# Designing a minibinder against antibiotic biosynthesis monooxygenase

The target is an antibiotic biosynthesis monooxygenase from *Pseudaminobacter soli*, or possibly one domain of it: MQAQPDSRSVYRIDKFIVPPPARDEFMAKVLETHEWLWTMEGCLQNLVLEQVSGTGRYNVVTVVEWADAASLEKATAAMLHKRERDGFDPREMLARLGIVADLANYGTCAMTGHSPGP

The starting design is a 92-residue minibinder: SPERELSREELVRAVNEFFRENFNDDFEFDDDDYGDPGPEADRMRFYQRHGREMRRFFRRRFGPDAEPMFYEFMLFAYRKAKRSPRFEEFLR

A model of the two together, with the target as the first chain:
Amino acid sequence: MQAQPDSRSVYRIDKFIVPPPARDEFMAKVLETHEWLWTMEGCLQNLVLEQVSGTGRYNVVTVVEWADAASLEKATAAMLHKRERDGFDPREMLARLGIVADLANYGTCAMTGHSPGP
Amino acid sequence: SPERELSREELVRAVNEFFRENFNDDFEFDDDDYGDPGPEADRMRFYQRHGREMRRFFRRRFGPDAEPMFYEFMLFAYRKAKRSPRFEEFLR
Repeated sequence: MQAQPDSRSVYRIDKFIVPPPARDEFMAKVLETHEWLWTMEGCLQNLVLEQVSGTGRYNVVTVVEWADAASLEKATAAMLHKRERDGFDPREMLARLGIVADLANYGTCAMTGHSPGP
Repeated sequence: SPERELSREELVRAVNEFFRENFNDDFEFDDDDYGDPGPEADRMRFYQRHGREMRRFFRRRFGPDAEPMFYEFMLFAYRKAKRSPRFEEFLR
């Protein structure tokens, strides 16, 4: 194995544009969800971040580092089952609160045999 | 291999070791069942500040078979931190 374990991590990064009136309800749900994510095997880091400066449009960002893709897949399935049992529809909440979301998973940038600039 | 269960006493000792190693804090915590866990926001601040170090310490101390007990370790660590006059320092 050529890389450190963290070079094989998968990062789930969710970015949100949260209107001020929506902040308290949205953050309460995010904190609940992310505390639950600490119970998931393979959750190596778990951050809920609010913008403190800069002109970027996303004012809330969450970052969860998963040890590998399998851990992320298990956590995703567990989250979907939990939401189904709870009757919670995150798309309904985002739409009702006027929140824009950008959800993606990221890996460490691969070296493909060419050097990045300069 | 089978998951490893940890006793309350093992968790308390490990939490004290973690604080000694990471904060030079020699105060011995003995968890009691009456502790108020406090607001979720405070727990999450503590976890996101120290979670990586706590997971690294926990894995080193107990190995991978104890992984299902990690969240309880974090909760015990948070309860120790919250009772300390250094609590705000631990959140920084």

The target site spans a helical stretch (Leu31, Glu32, His34, Glu35, Trp38, Thr39), a loop (Met40 to Cys43) and strand residues (Leu44 to Val48, Glu65). The binder faces it with its second and third helices. All structures here are computed, and the binding outcomes are derived from them without measurement.

Each candidate makes one or two swaps in the working design, the best binder so far, and is compared with it.

## Y47F and R61Y

Binder Tyr47 rests against target Glu35 and Trp38, while binder Arg61 has no lasting target contact. After Y47F and R61Y, does the binder bind more or less avidly?

Prediction: More avidly, it seems, and this becomes the working design. Phe47 keeps the same neighbours, and Tyr61 makes no steady contact. Losing a hydroxyl may suit the surface beside Trp38, but this candidate cannot separate the two swaps.

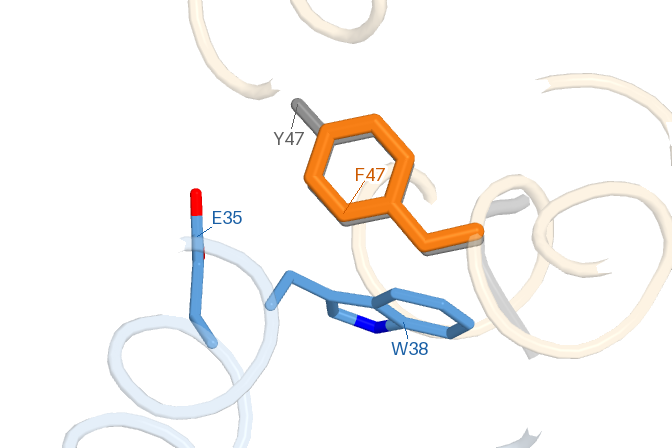
Y47F beside target Glu35 and Trp38, with the old side chain gray, the new one orange and target residues blue. Here and below, any dashes link polar atoms that lie close in one sampled model; the text counts only contacts that most of the models share.

## Q48W

Binder Gln48 lies against target Leu47 and hydrogen-bonds to the backbone of target Val48. Is binding preserved in the Q48W variant?

Prediction: No, it is sharply reduced. The binder can no longer be placed reliably, perhaps because the bulky, rigid indole does not fit against the strand.

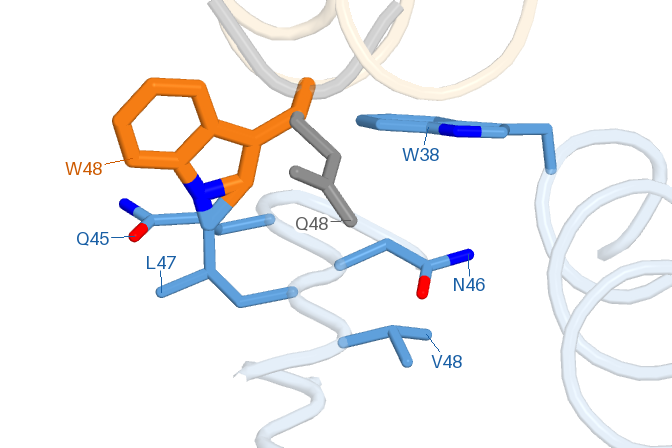
Q48W with target Trp38 and Gln45 through Val48.

## R52E

Binder Arg52 forms a salt bridge with target Glu65. Does R52E leave binding intact?

Prediction: No, it severely impairs binding. No convincing complex emerges. Reversing the charge probably turns attraction to Glu65 into repulsion.

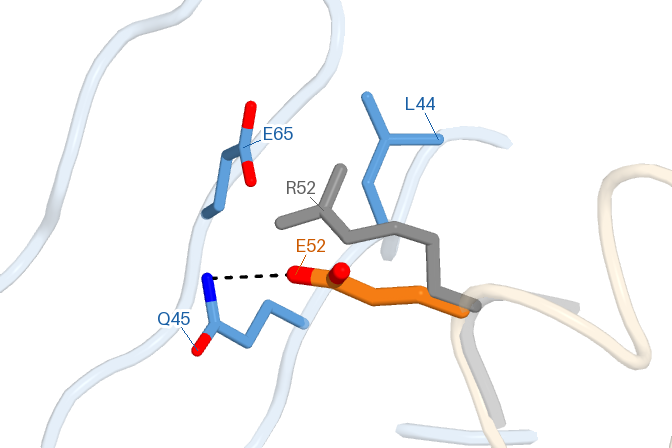
R52E with target Leu44, Gln45 and Glu65.

## E67L

Binder Glu67, on the third helix, touches Glu41 in the target's loop. Does the E67L variant still hold onto the target as well as before?

Prediction: No, it holds on far less well, and its placement becomes uncertain. Removing an acid next to another acid might look helpful, and the contacts do not explain this loss.

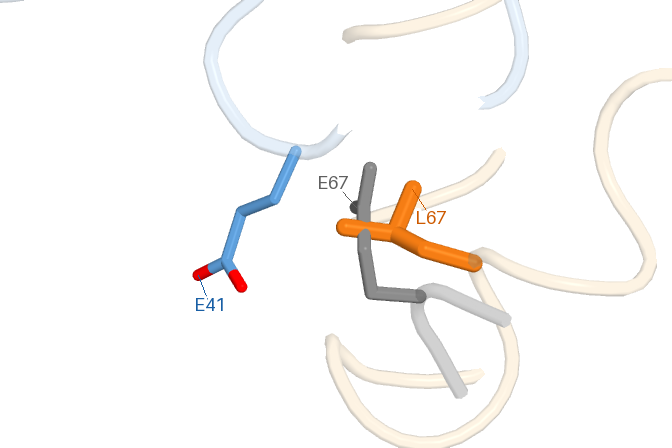
E67L beside target Glu41.

## Q48M

Binder Gln48 still meets target Leu47 and the Val48 backbone. After Q48M, does the binder bind more or less avidly?

Prediction: Apparently neither, so the working design stays. Met48 trades the hydrogen bond for nonpolar contact with target Leu47 and Val48, and binder Met44 reaches target Trp38. Set beside tryptophan, this suggests that a slim, flexible shape matters more here than polarity.

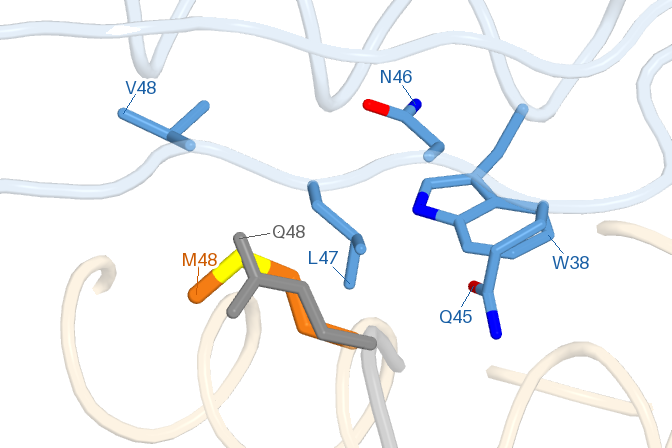
Q48M with target Trp38 and Gln45 through Val48.

## R55K and E67K

In the working design, binder Arg55 hydrogen-bonds to the backbone of target Trp38, Met40 and Cys43, and binder Glu67 touches target Glu41. Is binding preserved with R55K and E67K?

Prediction: No, it is reduced. Lys55 bonds to the target backbone at Met40, Glu41 and Cys43. Lys67 gains a salt bridge with target Glu41, whose backbone also bonds to binder Arg59. Lysine may fit the loop less well than arginine, though either swap could be responsible.

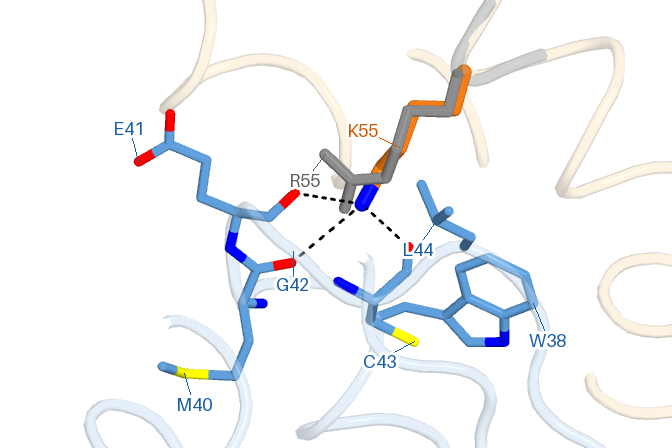
R55K with target Trp38 and Met40 through Leu44.

## D42L

Binder Asp42 sits on the second helix without steady target contact. Does D42L leave binding intact?

Prediction: Yes, and it improves it, giving a new working design. Leu42 makes no steady contact either, but binder Met44 now meets target Trp38. The benefit may be indirect: leucine favors helices more than aspartate does, and the swap removes a negative charge from a binder facing an acidic site.

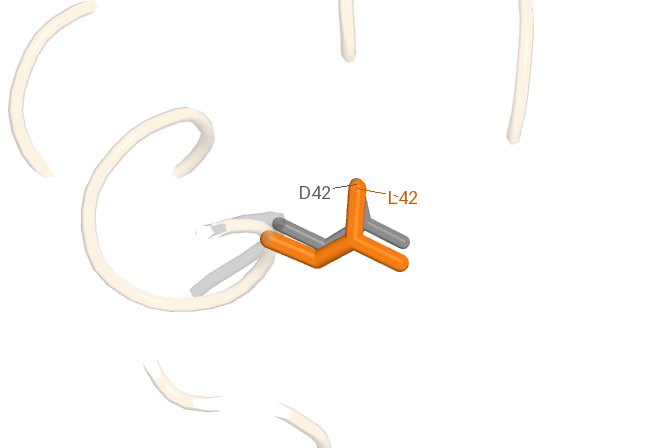
D42L, with no target residue near enough to be drawn.

## R43A

Binder Arg43 lies along target Glu35 and forms a salt bridge with it. Does the R43A variant hold on as well as before?

Prediction: No, its hold is far weaker. The model finds no dependable binding position. Alanine offers neither charge nor reach, which suggests that the pairing with Glu35 is an anchor.

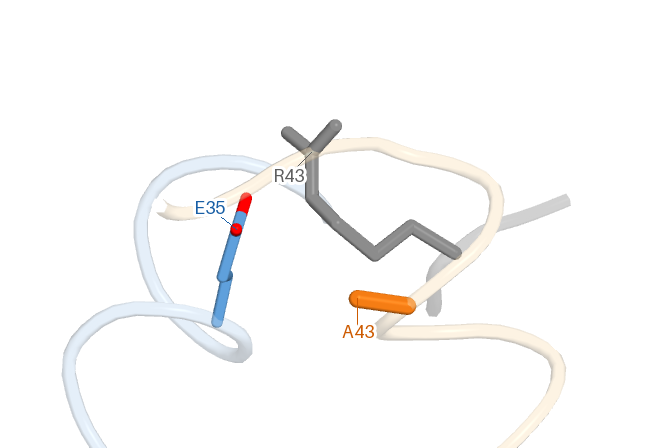
R43A beside target Glu35.

## E40D and R52Q

Binder Glu40 touches target Leu31 and sits near the like-charged target Glu35, while binder Arg52 pairs with target Glu65. After E40D and R52Q, is binding more or less avid?

Prediction: Less avid, it seems. Asp40 loses steady contact, and Gln52 touches target Gln45 in place of the salt bridge. Nearby contacts shuffle, with binder Tyr71 gaining target Trp38 and binder Met44 losing it. Both the shorter reach at 40 and the lost charge at 52 could contribute.

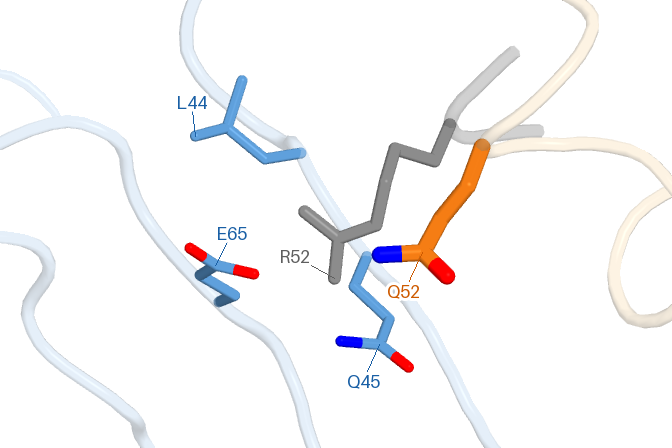
R52Q with target Leu44, Gln45 and Glu65.

## R55G

Binder Arg55 donates hydrogen bonds to the target backbone at Trp38, Met40 and Cys43. Is binding preserved in the R55G variant?

Prediction: No, it is greatly reduced, and no reliable complex forms in the model. Glycine has no side chain to make those bonds and may also loosen the helix.

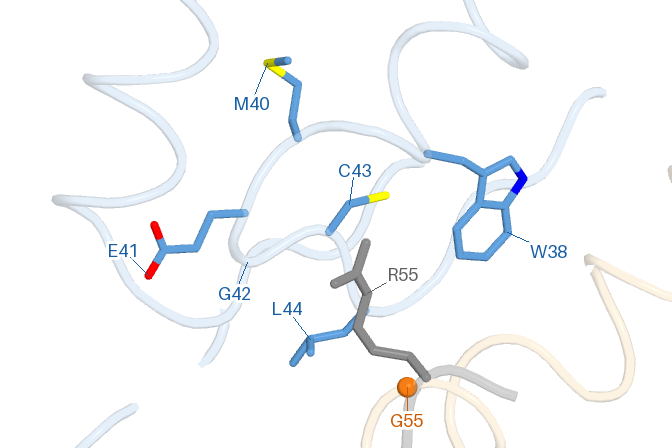
R55G with target Trp38 and Met40 through Leu44.

## R55Q

Glutamine can also donate hydrogen bonds, as binder Arg55 does to the target's loop. Does R55Q leave binding intact?

Prediction: No, it badly impairs binding. Gln55 keeps the bond to target Cys43 and touches target Leu44, but lets go of Trp38 and Met40. A shorter, neutral donor apparently cannot span these backbone carbonyls as arginine does.

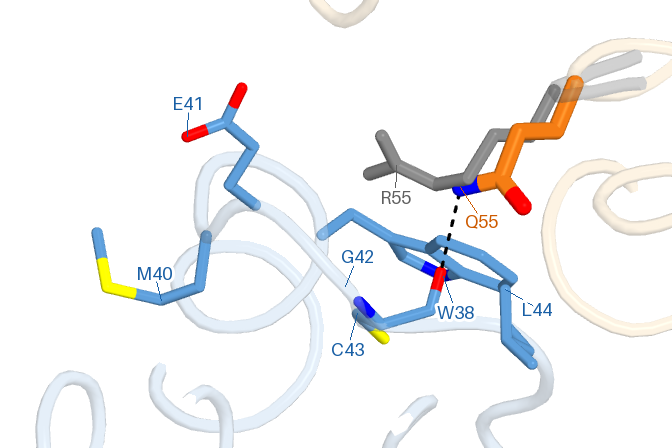
R55Q with target Trp38 and Met40 through Leu44.

## R55M and R59I

Binder Arg55 engages the target's loop backbone, whereas binder Arg59 has no lasting target contact. With R55M and R59I, does the binder hold on as well as before?

Prediction: No, it holds on much less well, with no trustworthy placement. Methionine is long but cannot donate those hydrogen bonds. That fits the other swaps at 55, although Ile59 may share the blame.

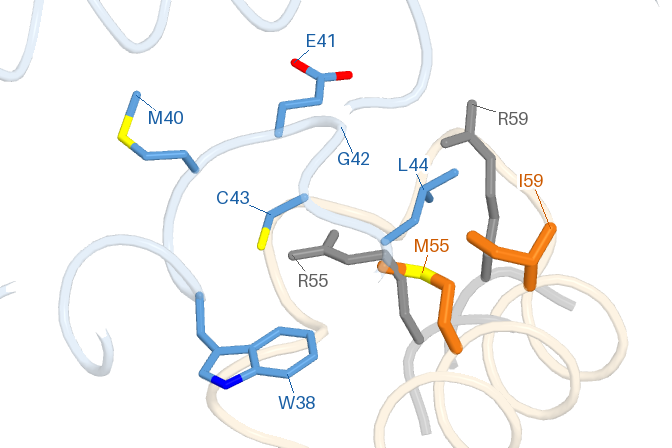
R55M and R59I with target Trp38 and Met40 through Leu44.

## E40L and E67P

Binder Glu40 touches target Leu31 near target Glu35, and binder Glu67 touches target Glu41. After E40L and E67P, is binding more or less avid?

Prediction: Apparently neither, and the working design stays. Leu40 spreads across target Leu31, Glu32 and Glu35. Pro67 has no steady contact, while binder Arg55 and Arg59 form salt bridges with target Glu41. A gain may be offsetting a loss, but Glu67 evidently is not indispensable in this combination.

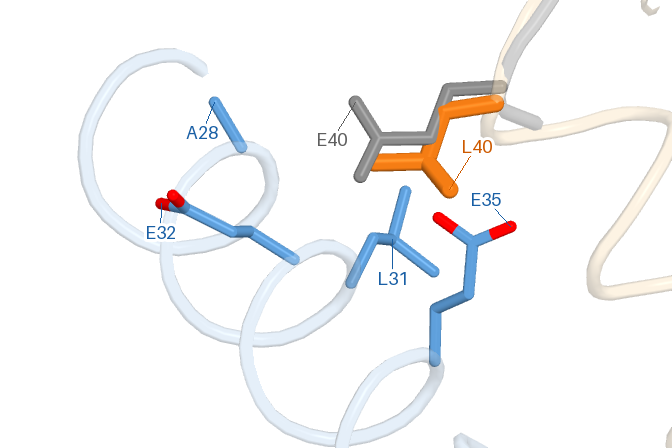
E40L with target Ala28, Leu31, Glu32 and Glu35.

## R52G

Binder Arg52 reaches across to its salt-bridge partner, target Glu65. Is binding preserved in the R52G variant?

Prediction: No, it is reduced. Gly52 only grazes target Trp38 and Leu44. The drop is smaller than with R52E, consistent with losing an attraction without adding a repulsion.

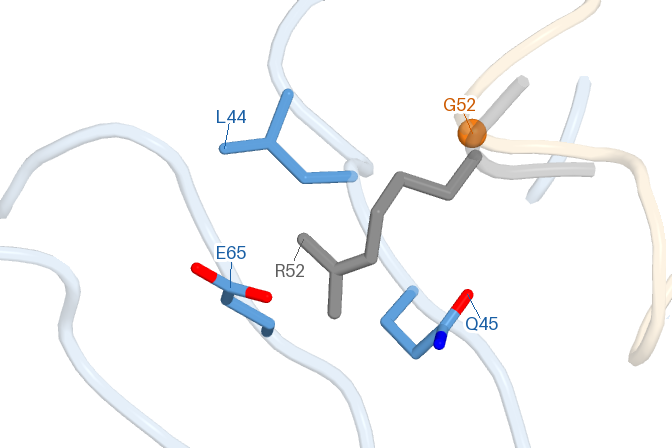
R52G with target Leu44, Gln45 and Glu65.

## F47Y

Binder Phe47 rests against target Glu35 and Trp38. Does F47Y, which restores the starting residue, leave binding intact?

Prediction: No, it impairs binding. Tyr47 has the same neighbours, but binder Arg43 no longer lies snugly along target Glu35. The hydroxyl may crowd that pairing or be awkward to bury. This isolates a benefit for phenylalanine.

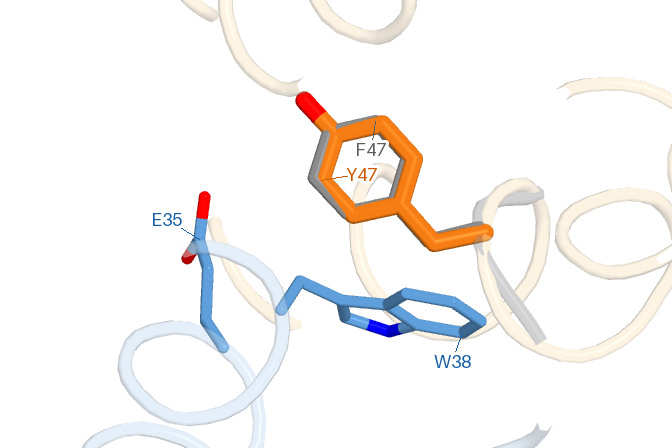
F47Y beside target Glu35 and Trp38.

## Y61R

Binder Tyr61 has no steady target contact. Does the Y61R variant, another return to a starting residue, hold on as well as before?

Prediction: No, it holds on less well. Arg61 makes no steady contact either, so the interface offers no explanation. Tyrosine does contribute, perhaps by supporting the binder's own fold.

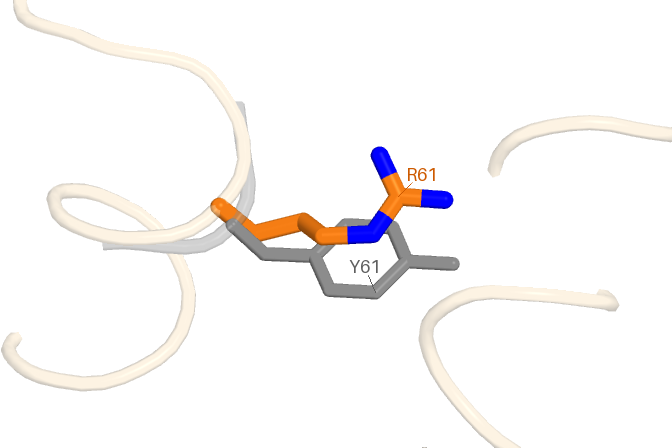
Y61R, with no target residue near enough to be drawn.

## E40R

Binder Glu40 touches target Leu31, with its negative charge close to target Glu35. After E40R, does the binder bind more or less avidly?

Prediction: More avidly, it seems, and this becomes the working design. Arg40 extends over target Leu31, Glu32 and Glu35 and forms a salt bridge with Glu35. Binder Phe70 and Tyr71 now meet target Trp38, and binder Met44 trades target Asn46 for Glu35. Arginine probably helps by covering the helix while turning repulsion into attraction.

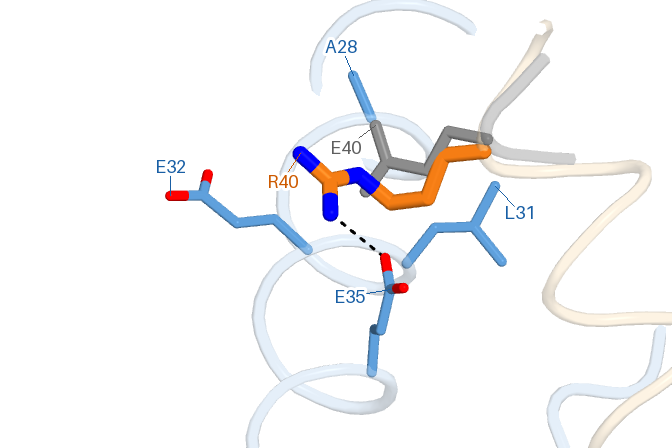
E40R with target Ala28, Leu31, Glu32 and Glu35.

## What this target wants from a binder

The best design overall carries E40R, D42L, Y47F and R61Y. It is predicted to bind far better than the start, with a confidently modelled interface: SPERELSREELVRAVNEFFRENFNDDFEFDDDDYGDPGPRALRMRFFQRHGREMRRFFRRYFGPDAEPMFYEFMLFAYRKAKRSPRFEEFLR

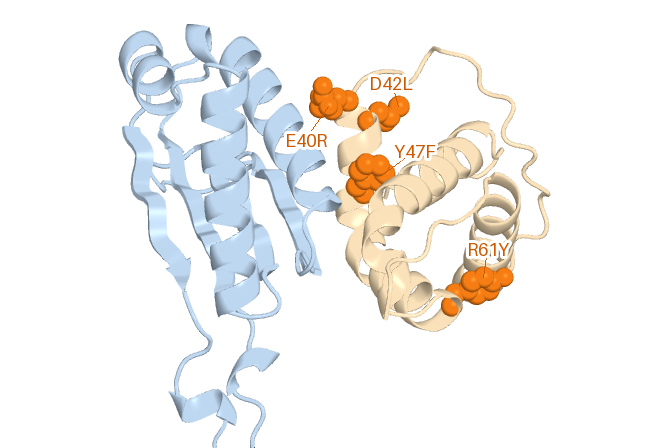
The final complex, with the target pale blue, the binder pale orange and side chains that differ from the start as orange spheres.

The predictions favor long, positive side chains facing the target's acids: binder Arg40 and Arg43 at Glu35, and binder Arg52 at Glu65. They also favor arginine at binder position 55, where it bonds to the target backbone at Trp38, Met40 and Cys43. No replacement tried there matches it.

Around target Trp38, the model places binder Met44, Phe47, Phe70, Tyr71 and Met74. Only position 47 in this nonpolar cluster is tested, and phenylalanine is preferred to tyrosine. Binder position 48, against the target's strand, accepts flexible glutamine or methionine. Away from the interface, Leu42 and Tyr61 both improve predicted binding.

The predictions argue against acids facing target Glu35 or Glu65, against shortening binder Arg43, Arg52 or Arg55, and against tryptophan at 48 or leucine at 67. They also show that a new salt bridge, like that of binder Lys67, does not guarantee a better design.